# Substitutions in a minibinder against an HTH luxR-type protein

The starting design is a helical minibinder of 94 residues, with its third and fourth helices lying against an HTH luxR-type domain-containing protein from Actinomycetes. All structures and effects on binding described here are computed predictions, not laboratory measurements.

Target: MAEPPAPGVAALTAQEEQIAQLAASGLTNKEIAHRLFLSHRTVGAHLYRVFPKLGVTSRAGLRDALGSGGSGGRAMPSRTPRPPP

Starting design: SSESERELIRLAREIIRLFRRNGVSSKKNARAIKEKIKKLRRAFRAQIGKDNPEDDRTVEKLFSELIKALSADKPDERRIRELLDMLYEILVDD

Folding the sequences together gives this model.
């Protein structure tokens, strides 16, 4: 069943989604790289590949694309514990 | 080497400054920025082989998209700014 390409979160790899969500929350490429133990170049390269998959042109569109354009979910399906401040 | 990385950073910063100062609305300005982008691409290629090849290929694609956008009859300044910002963030850890 080869479907036409559909943009959205389902098109992202797990690492791409993780990077995209951190970028949408406001973290810089350097901060994301530090948190995920990646080089900043790797983070930037992933974001460049993420943008067309989500139909956005910049980091500014990520929050909307991830929050409203997500595959099947409008709320985070995560039950991860929230660290206190 | 650290010298070639410093050259990348210097060129990337110069391109951003030139873009902010002059924009790309005239053919002269778009050509000037395109020539600097080509110089930056050569400096980047001098570093190929030190990182993940897939990431290097992604950066090459970004250079190609940027040069294509700067070569258009009517360069899209908003799109060029977004591509430059992405290129800068990939090449310059700030």

On binder helix 3, D55 hydrogen-bonds to target T42 and pairs with target R49, while T58 and L62 rest against target Y48. On helix 4, M86 covers target Y48 and F51, E89 reaches target N29 and R59, and I90 lies over target R41 and G44. The binder's loop residue D51 forms a salt bridge with target R41. Each step alters the running best and is compared with it.

## Step 1: E65->D

With E65->D in helix 3, the modelled interface improves. Glutamate only grazes target Y48, whereas aspartate hydrogen-bonds to it, probably because the shorter side chain places the carboxylate better. Although binder D51 loses its salt bridge to target R41, D65 is carried forward.

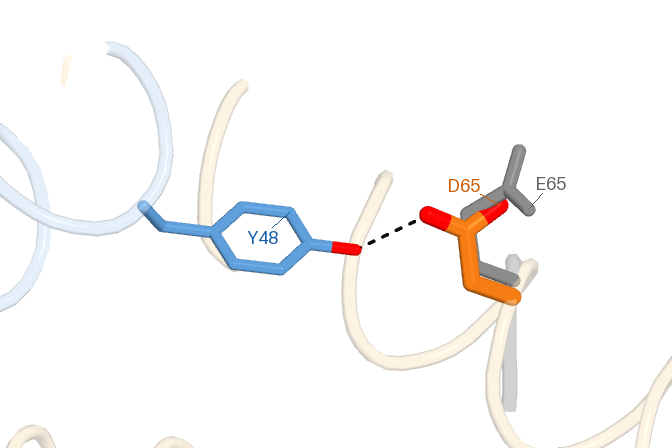
E65->D beside target Y48, with the old side chain gray, the new one orange and target residues blue. Each close-up shows one of several predicted models, with close polar atoms joined by dashes; some don't hold up in repeat predictions, and the text doesn't count them.

## Step 2: T58->Q

T58->Q makes the modelled interface deteriorate sharply. In helix 3, threonine fits against target A45, Y48 and R49 and hydrogen-bonds to the arginine. Glutamine yields no reliable pose and may be too long for this space. T58 stays.

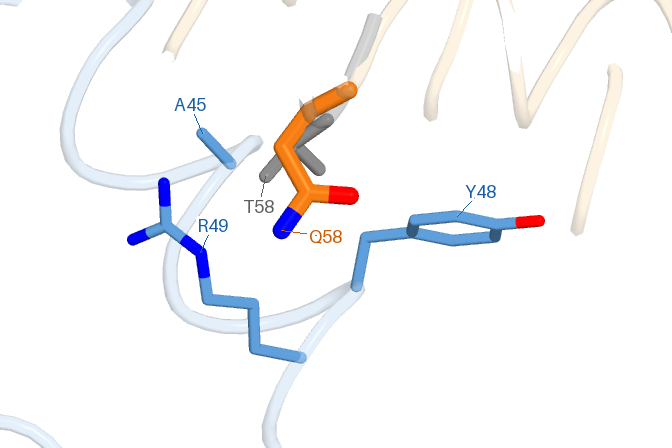
T58->Q with target A45, Y48 and R49.

## Step 3: D65->V

The modelled interface deteriorates after D65->V, and the binder's placement becomes uncertain. Valine's side chain cannot hydrogen-bond to target Y48, a plausible reason for the decline. The running best keeps D65.

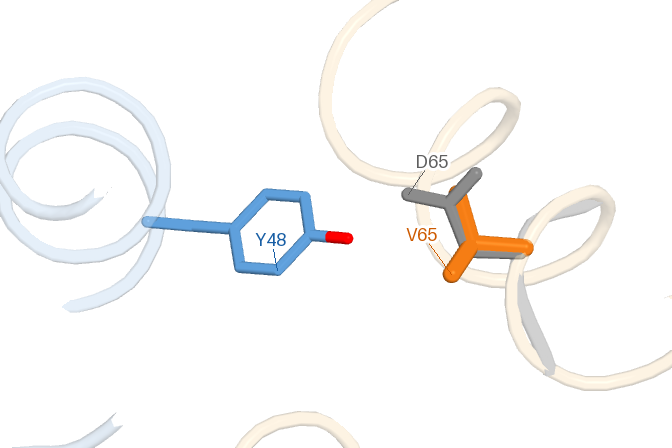
D65->V near target Y48, with the variant laid onto the earlier design's pose.

## Step 4: D56->N, L62->N, D65->N

When D56->N, L62->N and D65->N enter helix 3 together, the modelled interface deteriorates. They remove the charge that pairs with target R41, a nonpolar contact with target Y48 and the charge on that tyrosine's hydrogen-bond partner, respectively. No dependable pose remains to separate these effects, and the set is dropped.

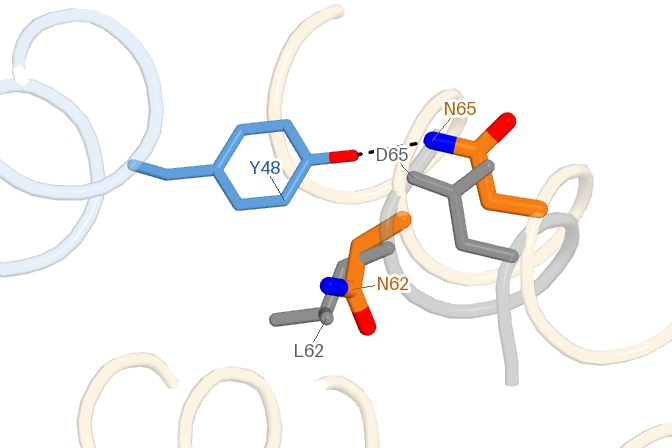
L62->N and D65->N around target Y48.

## Step 5: E7->A, E82->D, I90->M

Combining E7->A, E82->D and I90->M improves the modelled interface. Position 7, in helix 1, makes no lasting target contact. In helix 4, D82 only brushes target T57 and S58, where glutamate rested on S58. Flexible M90 keeps the backbone hydrogen bond to target H40 and covers G44 and A45 in place of R41 and G44.

Target R41 also regains its salt bridge with binder D51 and meets binder V59. All three substitutions are kept, though none can be credited alone.

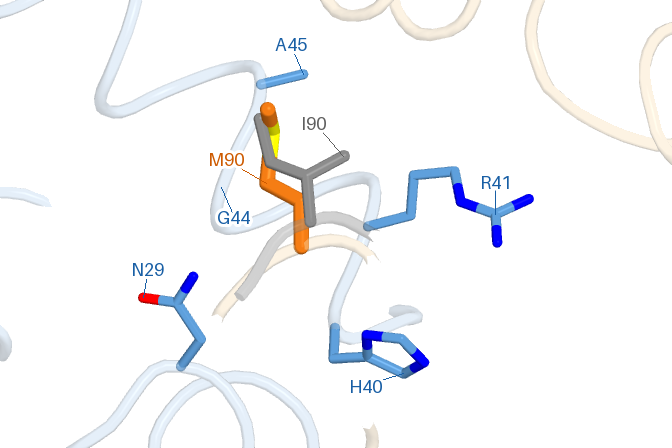
I90->M among target N29, H40, R41, G44 and A45.

## Step 6: L62->A

L62->A improves the modelled interface again. Alanine still touches target Y48, and binder M90 now reaches that ring too, while losing its backbone hydrogen bond to target H40. The smaller side chain may let the helices settle around the tyrosine. A62 joins the running best.

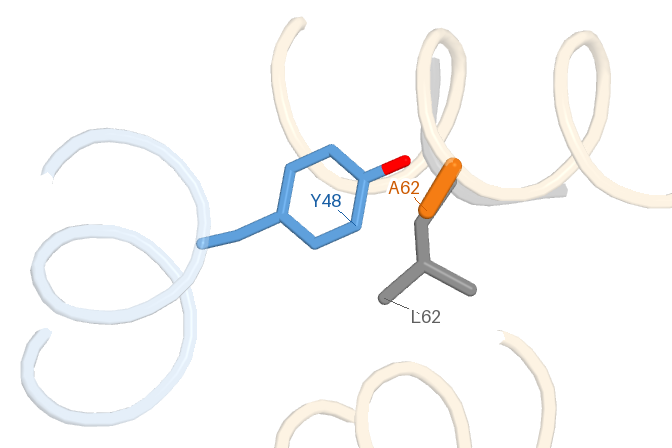
L62->A next to target Y48.

## Step 7: A62->F

Under A62->F, the modelled interface deteriorates. Phenylalanine contacts target Y48 as alanine does, but binder M90 loses its packing against target A45 and Y48. This suggests that bulk at position 62 crowds out a neighbour's contacts. Alanine remains.

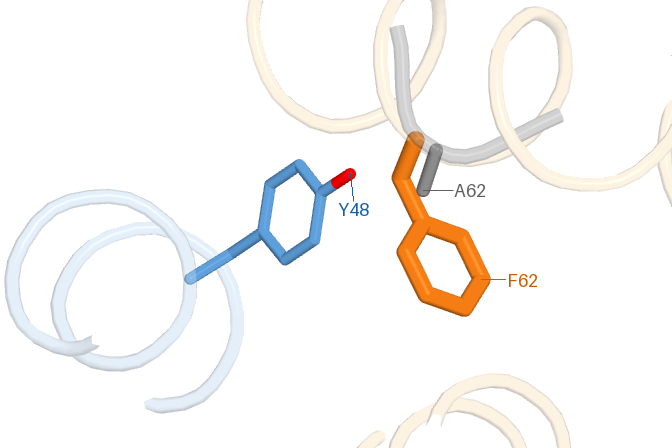
A62->F next to target Y48.

## Step 8: Q47->S, M86->E, E89->G

A large deterioration of the modelled interface follows Q47->S, M86->E and E89->G, leaving no trustworthy pose. In the running best, Q47 of helix 2 skims target R41, E89 skims target N29 and H40, and M86 lies on target Y48 and F51. A charge against those rings could be costly, and glycine could loosen helix 4. Neither cause is isolated, and the set is discarded.

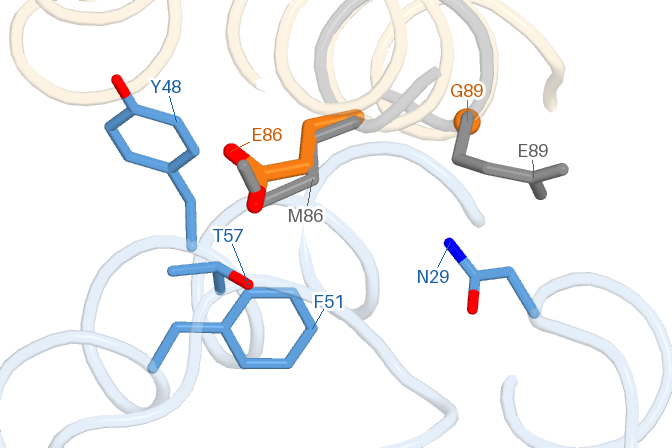
M86->E and E89->G with target N29, Y48, F51 and T57, the variant laid onto the earlier design's pose.

## Step 9: D55->E, L83->E, M90->V

With D55->E, L83->E and M90->V, the modelled interface deteriorates severely, and the binder finds no convincing position. Lengthening D55 may upset its bonds to target T42 and R49. Glutamate at 83 replaces a nonpolar contact with target Y48, and valine lacks methionine's reach across target G44, A45 and Y48. Any could contribute, and none is kept.

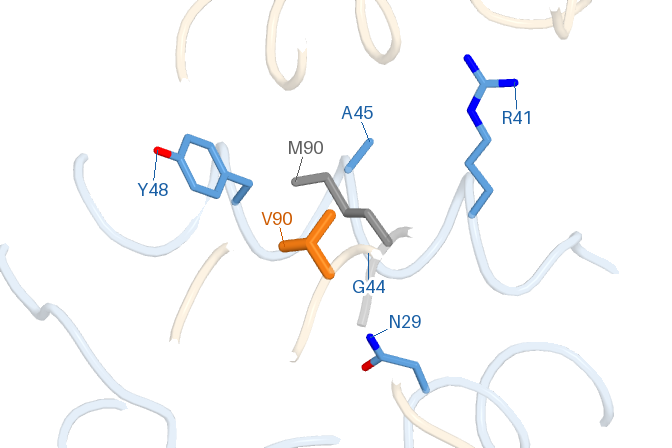
M90->V with target N29, R41, G44, A45 and Y48.

## Step 10: M86->N, E89->S

The helix 4 pair M86->N and E89->S improves the modelled interface. Asparagine preserves the packing on target Y48 and F51, so this spot tolerates a neutral polar residue. Serine hydrogen-bonds to target N29, which glutamate scarcely reaches in the preceding design. Both are carried forward, their separate contributions unknown.

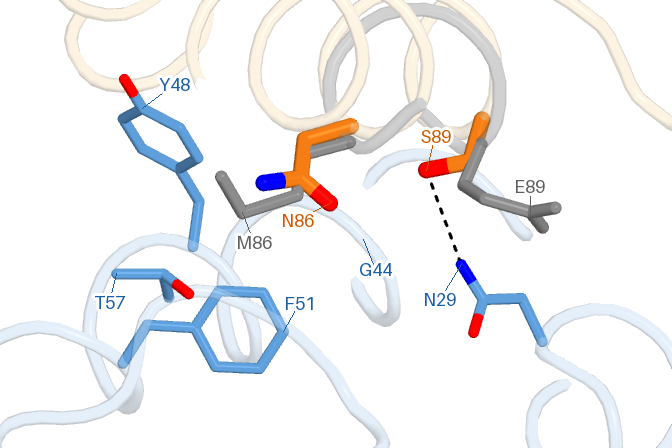
M86->N and E89->S with target N29, G44, Y48, F51 and T57.

## Step 11: I33->V, K61->R

I33->V and K61->R leave the modelled interface essentially unchanged. Position 33, in helix 2, has no persistent target contact. In helix 3, arginine keeps lysine's charge and faint contact with target Y48, adding only a glancing one with target R49. Neither is adopted.

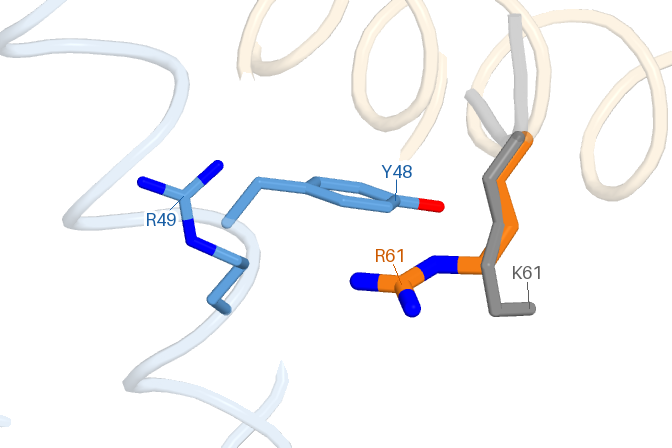
K61->R near target Y48 and R49.

## Step 12: D55->Y, D93->N

The modelled interface deteriorates greatly with D55->Y and D93->N. Tyrosine lies against target R41 and A45 but gives up aspartate's hydrogen bond to T42 and salt bridge to R49. Binder D51 and V59 also lose their interactions with target R41, and binder L83 leaves target Y48.

N93, in the terminal loop, gains a hydrogen bond to target H40, so position 55 seems the likelier cause. Both substitutions are dropped.

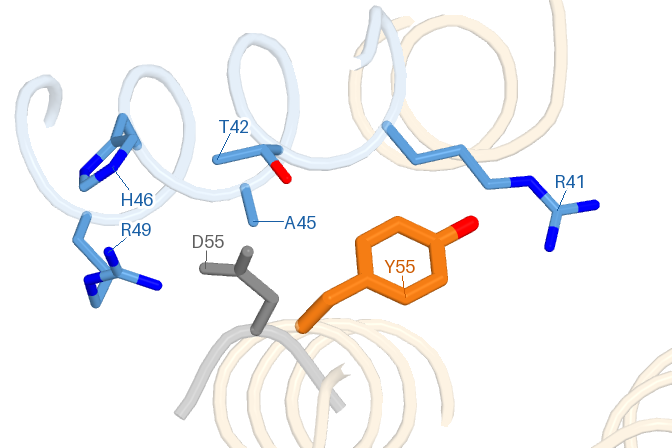
D55->Y with target R41, T42, A45, H46 and R49.

## Step 13: F44->L, A62->S, V92->A

F44->L, A62->S and V92->A together cause the modelled interface to deteriorate markedly. In helix 2, leucine retains little of phenylalanine's packing on target R41. S62 still meets target Y48, and position 92 still grazes target H40, though binder D93 loses contact with that histidine. These modest changes do not fully explain so large a decline. The running best stands.

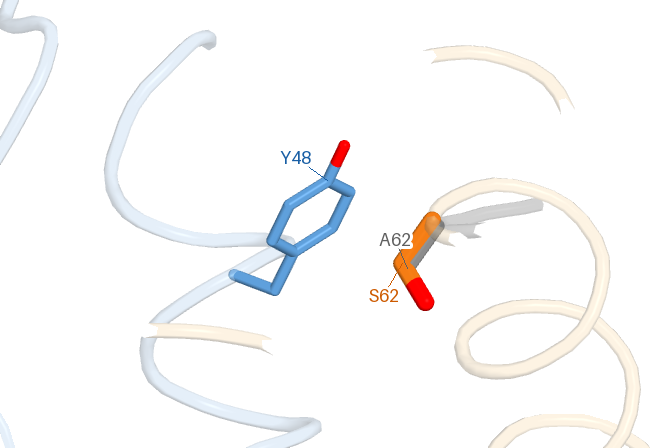
A62->S beside target Y48.

## Step 14: D55->L, K61->A, A62->R

After D55->L, K61->A and A62->R, the modelled interface deteriorates steeply, with no credible pose. Leucine cannot reproduce the polar bonds to target T42 and R49, and arginine adds bulk and charge beside target Y48. Either seems more likely to matter than losing K61's marginal contact with that ring. None is retained.

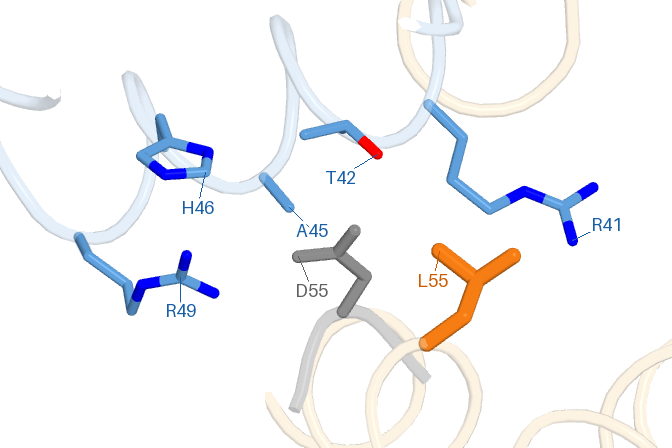
D55->L with target R41, T42, A45, H46 and R49, the variant laid onto the earlier design's pose.

## Step 15: E54->K, D82->T, M90->E

E54->K, D82->T and M90->E bring a major deterioration of the modelled interface and leave the pose unresolved. Lysine reverses a helix 3 charge that pairs with target R49, while threonine replaces a side chain resting on target S58. Glutamate puts a charge where methionine covers target G44, A45 and Y48. Repulsion and charge burial are both plausible, and the set is rejected.

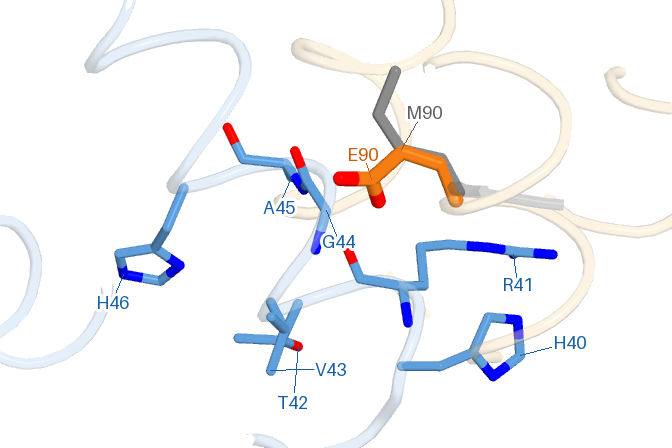
M90->E with target H40, R41, T42, V43, G44, A45 and H46, the variant laid onto the earlier design's pose.

## Step 16: K27->R, S89->D, D93->G

The modelled interface improves with K27->R, S89->D and D93->G. Position 27, in helix 2, has no stable target contact. D89 keeps a hydrogen bond to target N29, now involving backbone, and adds a salt bridge to target R59. G93 trades packing on target H40 for backbone-to-backbone hydrogen bonds with N29 and K30, perhaps helped by glycine's flexibility.

Binder D51 also gains a hydrogen bond to target S39, and binder L91 a backbone one to target H40. The three are carried forward as a group.

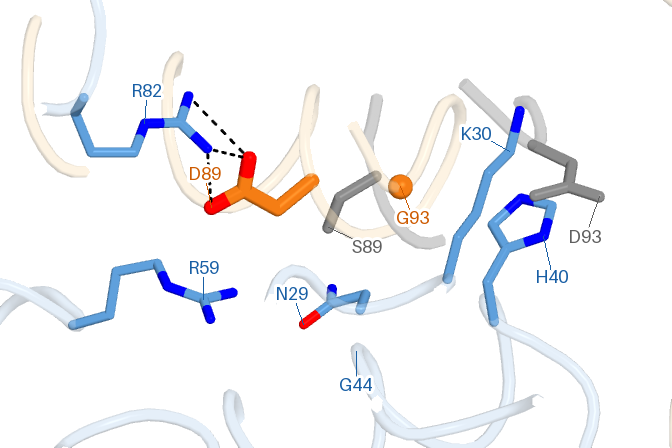
S89->D and D93->G with target N29, K30, H40, G44, R59 and R82.

## Step 17: S71->A

S71->A makes no appreciable difference to the modelled interface. Neither side chain at this helix 3 position keeps contact with the target. Binder D51 loses its hydrogen bond to target S39, apparently at little cost. S71 stays.

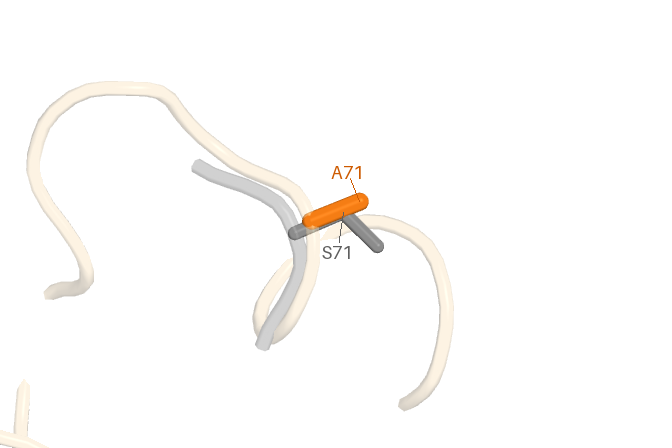
S71->A, with no target residue close enough to be drawn.

## The final design and what the target favors

The best design overall comes from step 16. Its interface is confidently predicted and greatly improved over the start.

Final design: SSESERALIRLAREIIRLFRRNGVSSRKNARAIKEKIKKLRRAFRAQIGKDNPEDDRTVEKAFSDLIKALSADKPDERRIRDLLDNLYDMLVGD

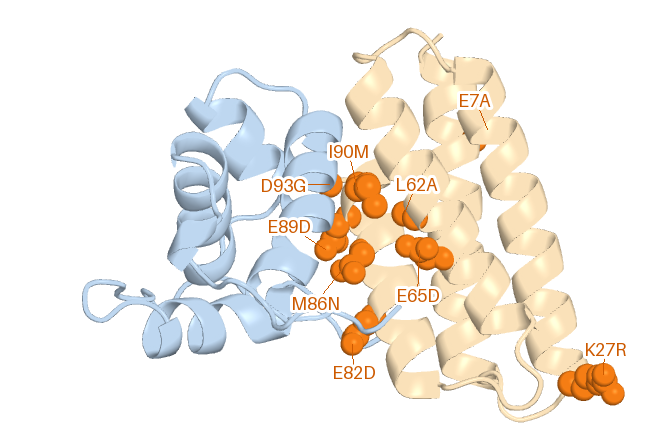
The final complex, with the target pale blue, the binder pale orange and side chains that differ from the start as orange spheres.

The predictions favor a close fit around target Y48. Single substitutions support compact threonine at binder position 58, small alanine at 62 and hydrogen-bonding aspartate at 65. Evidence from combined substitutions supports neutral N86 against target Y48 and F51, and flexible, nonpolar M90 across target G44 and Y48.

Around this centre, the models favor acidic binder residues facing the target's positive charges: D51 with R41, E54 and D55 with R49, D89 with R59, and D94 with K30. Binder F44 and V59 add packing on target R41, D82 hydrogen-bonds to target T57, and G93 brings the binder's backbone against target N29 and K30.

The predictions argue against a longer side chain at 58, bulk at 62 and loss of the hydrogen bond at 65. Less certainly, because other substitutions accompany them, they disfavor replacing D55, reversing the charge at 54, and placing glutamate at 83, 86 or 90.